Client: A tryptophan on one helix of molt-inhibiting hormone, from the crab Cancer pagurus, lies where the two chains of my antibody Fv meet the target.

The hormone's sequence is: RVINDDCPNLIGNRDLYKKVEWICEDCSNIFRNTGMATLCRKNCFFNEDFLWCVYATERTEEMSQLRQWVGILGAGRE

The starting Fv is: VH: QVQLVQSGAEVKKPGASVKVSCKAFGYTSTDDIFHWVRQAPGQGLEWVGWIFMEDGIIRYAQKFQGRVTMTRDTSISTAYMELSRLRSDDTAVYYCARSRLFRFGGMDSWGQGTMVTVSS VL: DIQMTQSPSSVSASVGDRVTIACQASQYIFNMLNWYQQRPGKAPQLLIYKASNLQSGVPSRFSGSGSGTDFTLTINSLQPEDFATYYCQQAGSPSLTFGGGTKLEIK

Structure prediction before any mutation:
């Protein structure tokens, strides 16, 4: 079992996953930190590194929609 | 346009805990991030941690991990910092500060500071 | 954690002088660098965010520059009220760090 970045509701929502995960890739590239993308994906994006990456990639105006998508991807989490 | 008002000064003995509050007045948003920053007498600024008001996601400075707890109550626009197992070198003014999410870490509003004195 | 090295630790200057304060990050932070002014006995105040953007209400004699790891705060035509300690602070990671401060003394 993978320790992190598993989204319980990935099946049928791969398009949402790609859209959200792109923030993590952008963040890693801009800050020249290849490990950042892994940290950003942790706990299906429900973490402090993802929040910082939303800021760092200048996508804070999309935070309401991103929160919604993260919620869909994480559905069934305890 | 936002005003941060902190709880009053505290005098504590080593080993005790302290909880400082920071209430926001004026326009606030759940997309605000509240920071705690301390300053020992004659020393520089030291970041303690932040809390995201919307969902309570936190980040603590490594130095304080295990001793600090940050919480919030969005219904009264208030953030809290509790520091446990106090020692004399925790004597400092503790500031709360707010940054907007789109300017993460740009602390544009500061409370008046809360002096915490730890003496045996 | 990203360490911030601020220099000089203190500087003495006359009214009307141009003063520069340097700040160096231990790793790449893009433009995620903020500057604060703290007058004695007061809370800090944000001067500049994202390296070069002037916070509302801050006089235009203050400016910031730099990117990557090396940043500069410049005060043109120093005024008596500029007597204070100045701090840089990085936001290039979720964990924030302040520089050690620069005490500016007006002579």
């Amino acid at each position: 079992r993978v320790i992190n970045d598993d989204c319980p509701n990935l099946i049928g929502n791969r398009d949402l996953y790609k859209k959200v995960e792109w923030i993590c890739e952008d963040c890693s590239n801009i800050f020249r930190n290849t490990g950042m993308a892994t940290l950003c994906r942790k706990n299906c994006f429900f973490n402090e590194d993802f929040l910082w990456c939303v800021y760092a990639t200048e996508r804070t105006e999309e935070m309401s929609q991103l929160r919604q998508w993260v919620g869909i991807l994480g559905a069934g989490r305890e | 346009q936002v005003q941060l008002v902190q709880s009053g000064a505290e005098v504590k003995k080593p080993g005790a805990s302290v909880k400082v509050s920071c209430k926001a007045f004026g326009y606030t948003s759940t997309d605000d991030i509240f920071h705690w920053v301390r300053q020992a007498p004659g020393q520089g600024l030291e970041w303690v941690g932040w809390i995201f008001m919307e969902d309570g996601i936190i980040r603590y400075a490594q130095k304080f991990q295990g001793r600090v707890t940050m919480t919030r109550d969005t219904s009264i626009s208030t953030a809290y910092m509790e520091l446990s197992r106090l020692r004399s070198d925790d004597t400092a003014v503790y500031y709360c500060a707010r940054s907007r999410l789109f300017r993460f870490g740009g602390m544009d509003s500061w409370g008046q500071g809360t002096m915490v004195t730890v003496s045996s | 954690d990203i360490q911030m090295t601020q220099s000089p630790s203190s500087v003495s200057a006359s009214v009307g002088d141009r003063v520069t304060i340097a700040c160096q990050a231990s790793q790449y932070i893009f433009n995620m660098l903020n500057w604060y002014q703290q007058r004695p006995g007061k809370a800090p105040q944000l001067l500049i965010y994202k390296a070069s953007n002037l916070q509302s209400g801050v006089p235009s004699r203050f400016s910031g520059s730099g990117s990557g790891t090396d940043f500069t705060l410049t005060i043109n035509s120093l005024q008596p009220e500029d007597f204070a300690t100045y701090y840089c602070q990085q936001a290039g990671s979720p964990s924030l760090t302040f520089g050690g401060g620069t005490k500016l003394e007006i002579k």

What surrounds that tryptophan?

Consultant: Every structure here is computed, and each verdict rests on a prediction of the interface rather than a measured affinity. Numbering is sequential along each chain; antibody residues carry VH or VL, and the rest are the hormone's.

Your tryptophan, Trp52, meets VH Phe104, VL Pro94 and the backbone of VL Ala91. With Phe31, Leu51 and Tyr55, it forms a largely hydrophobic surface. Around this, Glu48, Glu58 and Arg67 form salt bridges with VH Arg59, VL Lys50 and VH Asp31, respectively.

Client: Taking that as the current lead, what does VH L101S do?

Consultant: The modelled interface deteriorates. VH Leu101, in CDR-H3, nestles against Leu51, Thr60 and Met63. Serine keeps Thr60 and picks up Tyr55, but leaves both hydrophobic partners. New contacts elsewhere apparently cannot make up for the missing nonpolar bulk.

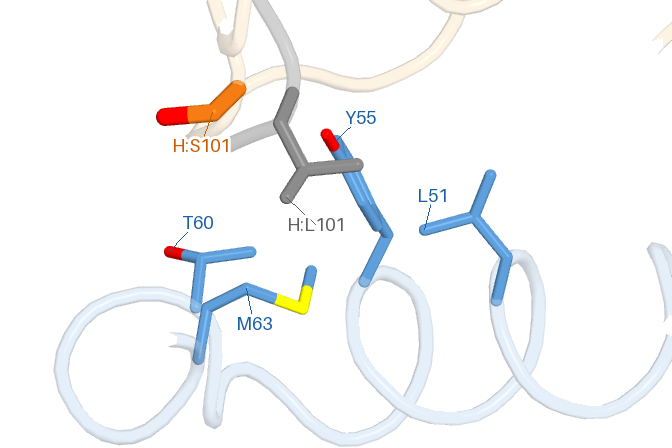
VH L101S beside target Leu51, Tyr55, Thr60 and Met63, with the old side chain gray, the new one orange and target residues blue. Here and below, any dashes link polar atoms that lie close in one sampled model; the discussion ignores those that don't recur across predictions.

Client: How does VL G92Y fare?

Consultant: It makes the modelled interface deteriorate sharply. The CDR-L3 glycine only grazes Phe31 and Trp52. Tyrosine rests against Phe31 and makes a backbone hydrogen bond to Trp52, but VL Tyr28 loses Phe31 and Arg32, and VL Phe30 loses Ile30. The rigid ring may crowd neighbouring CDR-L1.

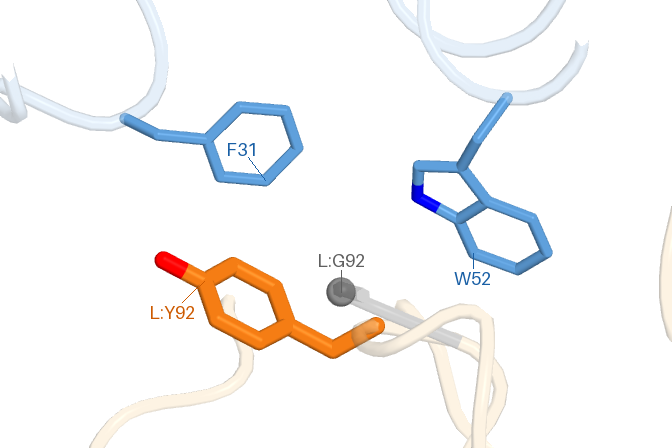
VL G92Y with target Phe31 and Trp52.

Client: What about VH F104I + VL I29V + VL M32E?

Consultant: The modelled interface probably deteriorates. In CDR-H3, VH Ile104 still touches Trp52 and Tyr55, but lacks the phenylalanine's backbone hydrogen bond to Tyr55. In CDR-L1, VL position 29 stays at the fringe of Phe31, while VL Glu32 gives up methionine's contact with Ala56 and hydrogen-bonds to Tyr55. Losing a ring or placing a charge beside Phe31 could be costly, but this mutant cannot separate the two.

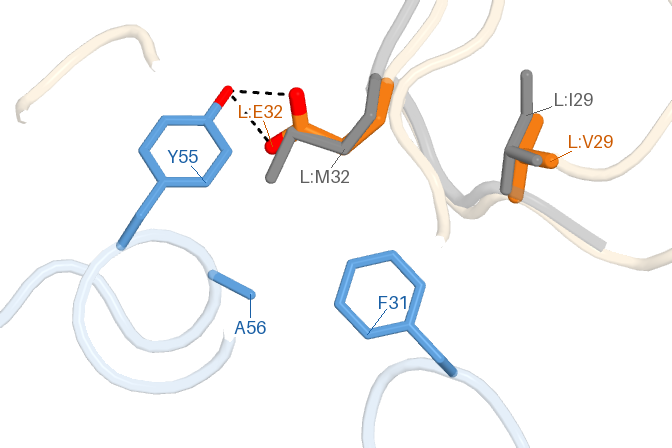
VL M32E + VL I29V near target Phe31, Tyr55 and Ala56.

Client: And VH F102T?

Consultant: The modelled interface holds about level. This CDR-H3 phenylalanine leans on Thr60, whereas threonine merely brushes Thr60 and Tyr55, so the ring seems to contribute little. The current lead stays.

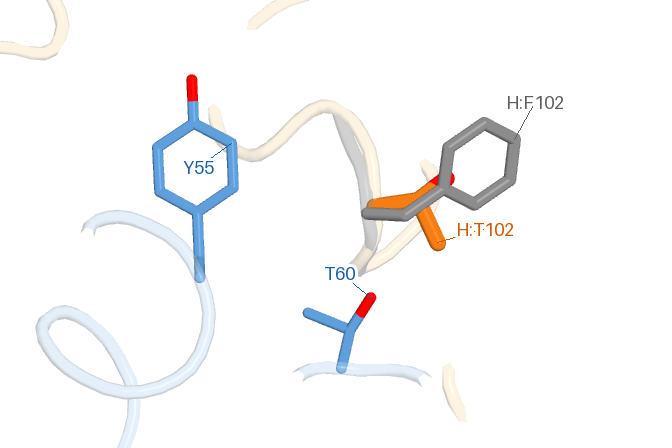
VH F102T alongside target Tyr55 and Thr60.

Client: What happens with VH F52T?

Consultant: There is little net change in the modelled interface. Shrinking this CDR-H2 residue removes most of its contact with Leu51, and some contacts elsewhere slip. VH Asp55 gains a salt bridge to Arg67, which may compensate. The replacement is not kept.

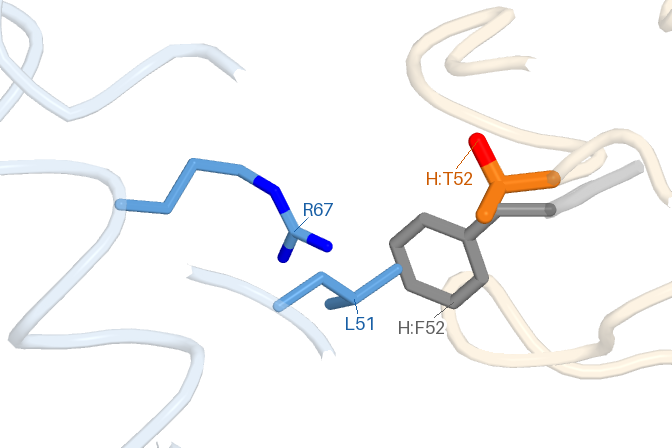
VH F52T with target Leu51 and Arg67.

Client: How about VH L101D?

Consultant: The modelled interface deteriorates severely. The mutant cannot be placed reliably on the hormone, so there are no new contacts to interpret. Given leucine's seat among Leu51, Thr60 and Met63, the likely problem is burying a carboxylate in mostly nonpolar surroundings. Serine's result also suggests a need for hydrophobicity here.

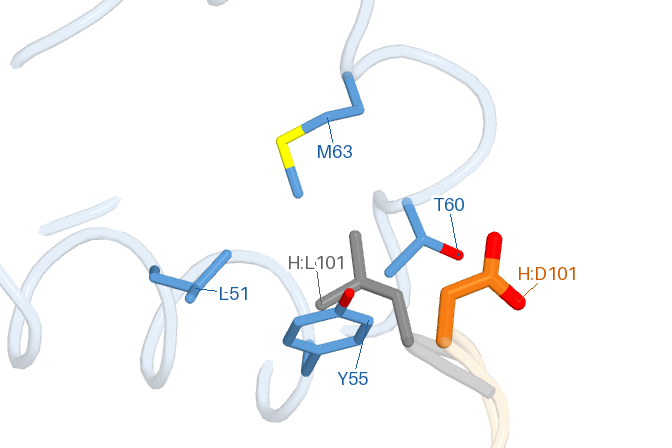
VH L101D with target Leu51, Tyr55, Thr60 and Met63.

Client: What comes of VH F102H + VH R103F + VL K50H?

Consultant: This leaves the modelled interface about as good as before. VH His102 adds a hydrogen bond to the existing Thr60 contact, and VH position 103 hardly reaches Tyr55 with either side chain. In CDR-L2, VL His50 trades lysine's Glu58 salt bridge and Tyr55 packing for a hydrogen bond to Tyr55. Gains and losses may cancel, and the starting Fv remains the current lead.

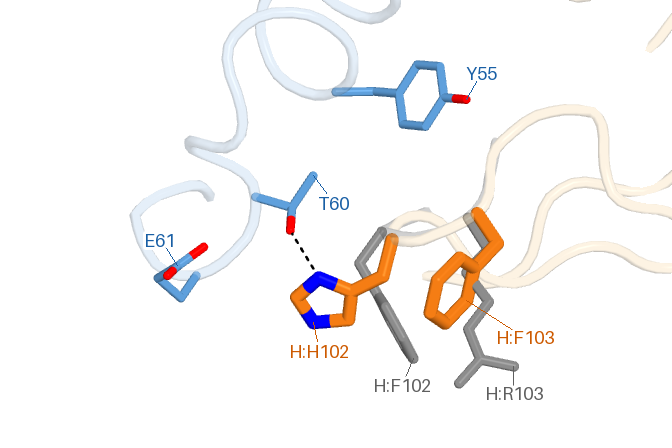
VH F102H + VH R103F near target Tyr55, Thr60 and Glu61.

Client: What does VL A91F do?

Consultant: The modelled interface improves. Alanine at this CDR-L3 position offers just a backbone hydrogen bond to Trp52. Phenylalanine preserves it and lays a ring against Tyr55, which plausibly outweighs the loss of the backbone bond between VH Phe104 and Tyr55. This mutant becomes the current lead.

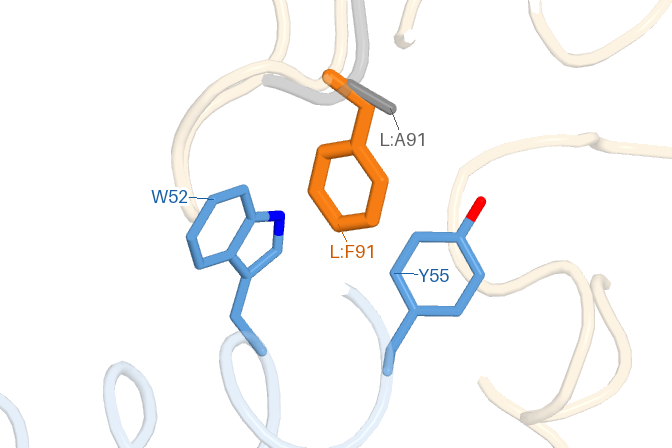
VL A91F beside target Trp52 and Tyr55.

Client: On that background, how does VH F52Y fare?

Consultant: A deterioration of the modelled interface is likely, though not certain. Tyrosine retains the Leu51 contact and adds a hydrogen bond to Arg67. However, VL Met32 loses Ala56, and VH Arg59 comes close to Lys42, where like charges may repel. The current lead is unchanged.

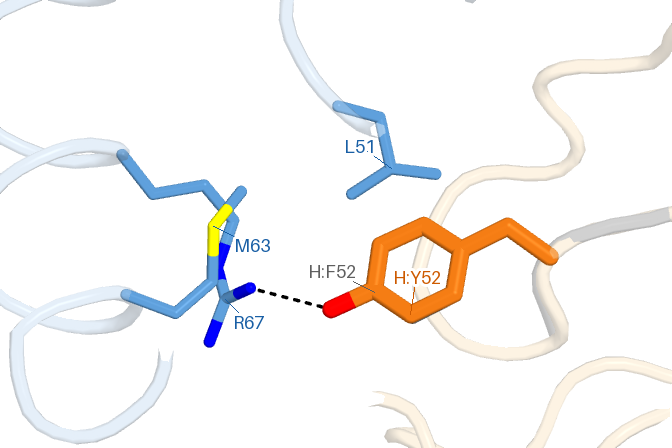
VH F52Y among target Leu51, Met63 and Arg67.

Client: And VL F91K?

Consultant: Here the modelled interface deteriorates greatly. Lysine keeps the Trp52 backbone bond and the Tyr55 contact, even adding a hydrogen bond to Tyr55, while VH Asp55 loses Phe46. Those contacts hardly explain so large a drop. My inference is that a charge is expensive to strip of water beside these aromatic rings.

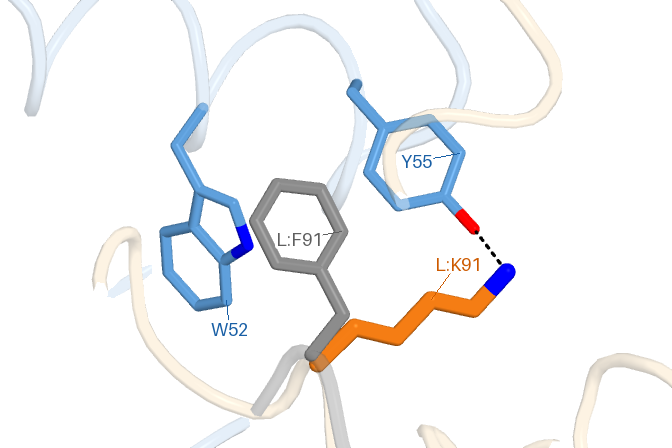
VL F91K next to target Trp52 and Tyr55.

Client: What about VH F52Y + VH F102H + VH R103K?

Consultant: The modelled interface improves slightly, and all three replacements enter the current lead. VH Tyr52 again keeps Leu51 and hydrogen-bonds to Arg67. In this background, VH position 102 only skims Tyr55 and Thr60, and VH position 103 only skims Tyr55, both before and after. Since the tyrosine alone is probably unfavorable, its new bond cannot simply take the credit.

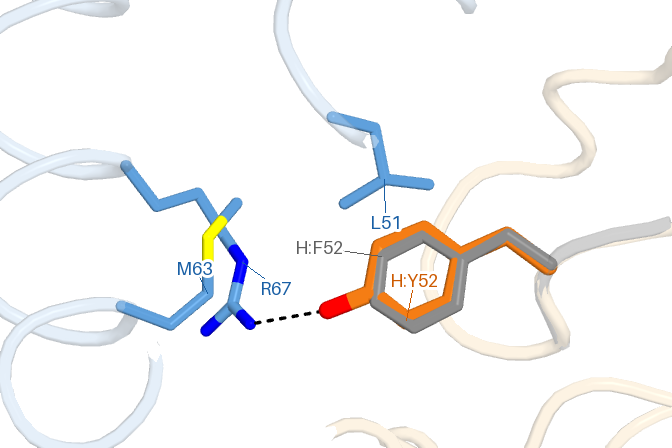
VH F52Y with target Leu51, Met63 and Arg67.

Client: From there, what happens with VH H102S?

Consultant: The modelled interface deteriorates. Neither side chain does more than brush Tyr55 and Thr60, but VH Phe104 loses a contact with Leu51, and VL Lys50 loses both Tyr55 and its Glu58 salt bridge. VL Tyr49 gains a hydrogen bond to Tyr55. The cost looks indirect, and since threonine is tolerated in the starting Fv, small size alone is a poor explanation.

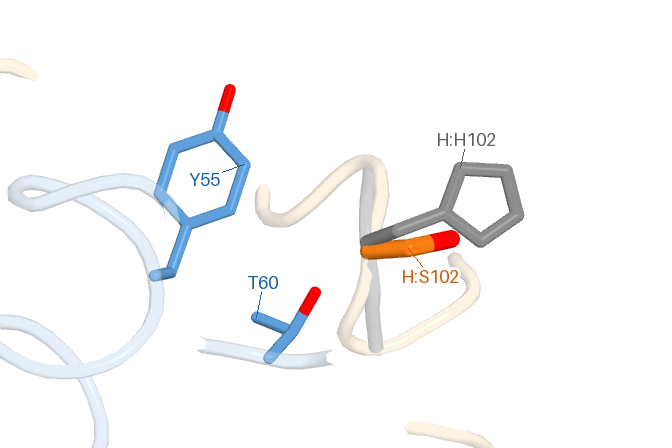
VH H102S near target Tyr55 and Thr60.

Client: How does VH I57S + VH H102I + VL F91I compare?

Consultant: Overall, the modelled interface is steady. In CDR-H2, VH Ser57 abandons isoleucine's contacts with Phe46, Asn47 and Glu48, while VH Ile102 remains peripheral. VL Ile91 loses the ring's packing against Trp52 but keeps the backbone bond and the Tyr55 contact. The lost contacts seem dispensable in this combination, which is not carried forward.

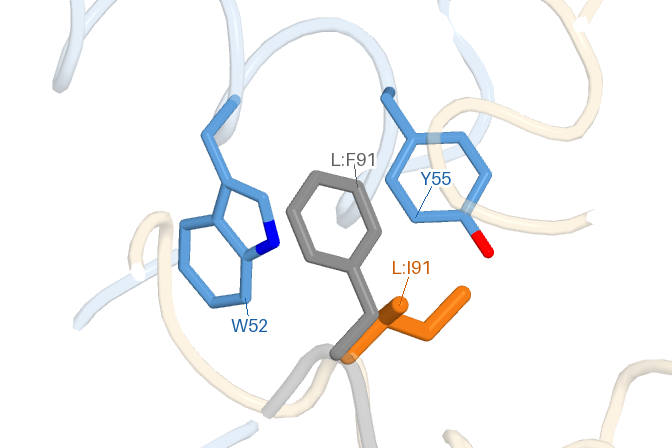
VL F91I beside target Trp52 and Tyr55.

Client: And VH D55L + VH H102Y + VL S93E?

Consultant: The modelled interface neither improves nor deteriorates appreciably. In CDR-H2, VH Leu55 keeps aspartate's contact with Phe46 and also reaches Arg67, while VH Tyr102 stays marginal. In CDR-L3, VL Glu93 loses serine's backbone hydrogen bond to Trp52. With other contacts shifting both ways, it looks like an even trade, and the current lead stands.

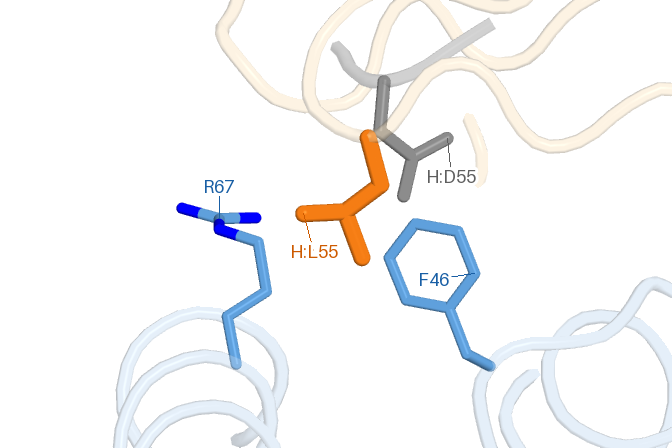
VH D55L with target Phe46 and Arg67.

Client: What does VH I33T do?

Consultant: With this replacement, the modelled interface deteriorates. The CDR-H1 isoleucine lightly touches Leu51, whereas threonine grazes Tyr55. VH Phe104 loses Leu51 too, and Arg67 exchanges its bonds with VH Asp31 and VH Tyr52 for salt bridges with VH Glu54 and VH Asp55. Isoleucine may help position its neighbours despite making little contact itself.

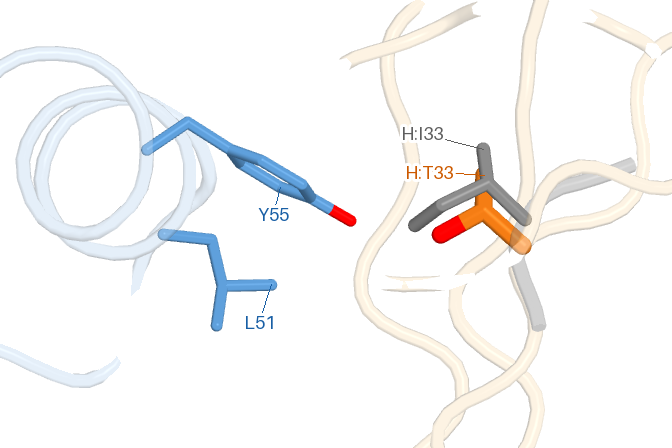
VH I33T near target Leu51 and Tyr55.

Client: What about VL F91A?

Consultant: The modelled interface comes out much the same. Alanine keeps the backbone bond to Trp52 while giving up the ring's contacts with Trp52 and Tyr55. A new salt bridge from VH Glu54 to Arg67 may offset this and other losses. The current lead retains phenylalanine, though its earlier advantage seems to depend on the background.

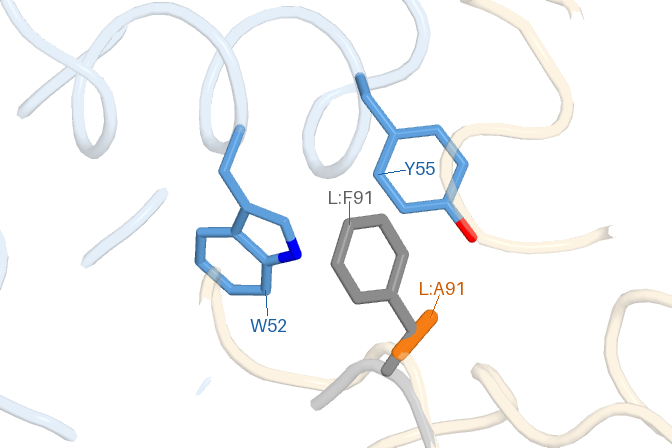
VL F91A alongside target Trp52 and Tyr55.

Client: How does VL G92M fare?

Consultant: It improves the modelled interface and joins the current lead. Where glycine scarcely reaches Phe31 and Trp52, methionine settles against both. VH His102 gains Thr60 and VL Pro94 gains Glu48, although some contacts go, including a salt bridge from VH Arg59 to Asp49. Given tyrosine's poor result in the starting Fv, shape probably matters: a flexible nonpolar chain may fit where a rigid ring crowds its neighbours.

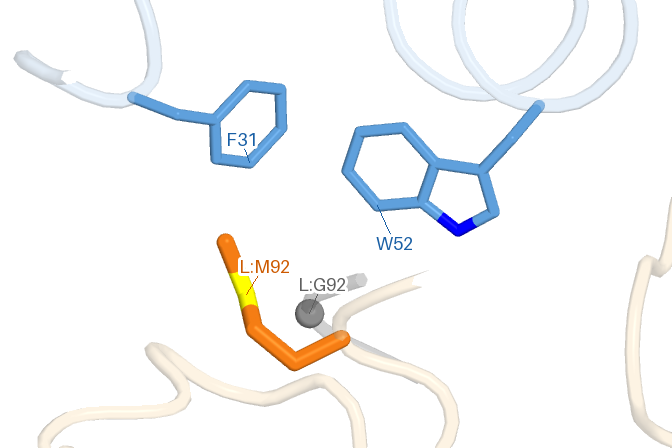
VL G92M beside target Phe31 and Trp52.

Client: Which design ranks highest overall?

Consultant: That mutant, which differs from the start by VH F52Y + VH F102H + VH R103K + VL A91F + VL G92M. Its modelled interface improves greatly on the starting one and is predicted with confidence.

Its sequence is: VH: QVQLVQSGAEVKKPGASVKVSCKAFGYTSTDDIFHWVRQAPGQGLEWVGWIYMEDGIIRYAQKFQGRVTMTRDTSISTAYMELSRLRSDDTAVYYCARSRLHKFGGMDSWGQGTMVTVSS VL: DIQMTQSPSSVSASVGDRVTIACQASQYIFNMLNWYQQRPGKAPQLLIYKASNLQSGVPSRFSGSGSGTDFTLTINSLQPEDFATYYCQQFMSPSLTFGGGTKLEIK

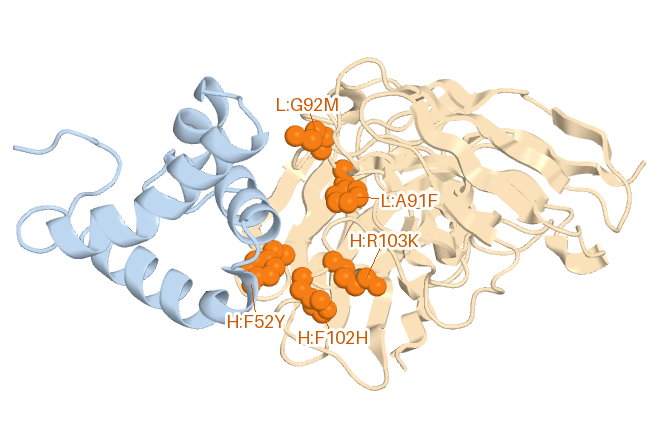
The whole final complex, with the target pale blue, the binder pale orange and side chains that differ from the start as orange spheres.

Client: So what does this target want from a binder?

Consultant: The predictions favor nonpolar cover over its helical surface. That means leucine at VH 101 against Leu51 and Met63, flexible methionine at VL 92 against Phe31 and Trp52, and probably phenylalanine at VH 104 against Trp52 and Tyr55. VL 91 suits an uncharged, nonpolar residue with a backbone bond to Trp52, a ring helping in some backgrounds. Isoleucine is preferred to threonine at VH 33.

Around that core, the best model pairs VH Asp31 and VH Glu54 with Arg67, and VH Arg59 with Glu48. VH 102 accepts varied side chains, though serine is disfavored. The predictions argue most strongly against aspartate at VH 101, lysine at VL 91 and tyrosine at VL 92, suggesting that an extra hydrogen bond does not repay a buried charge or a poor fit.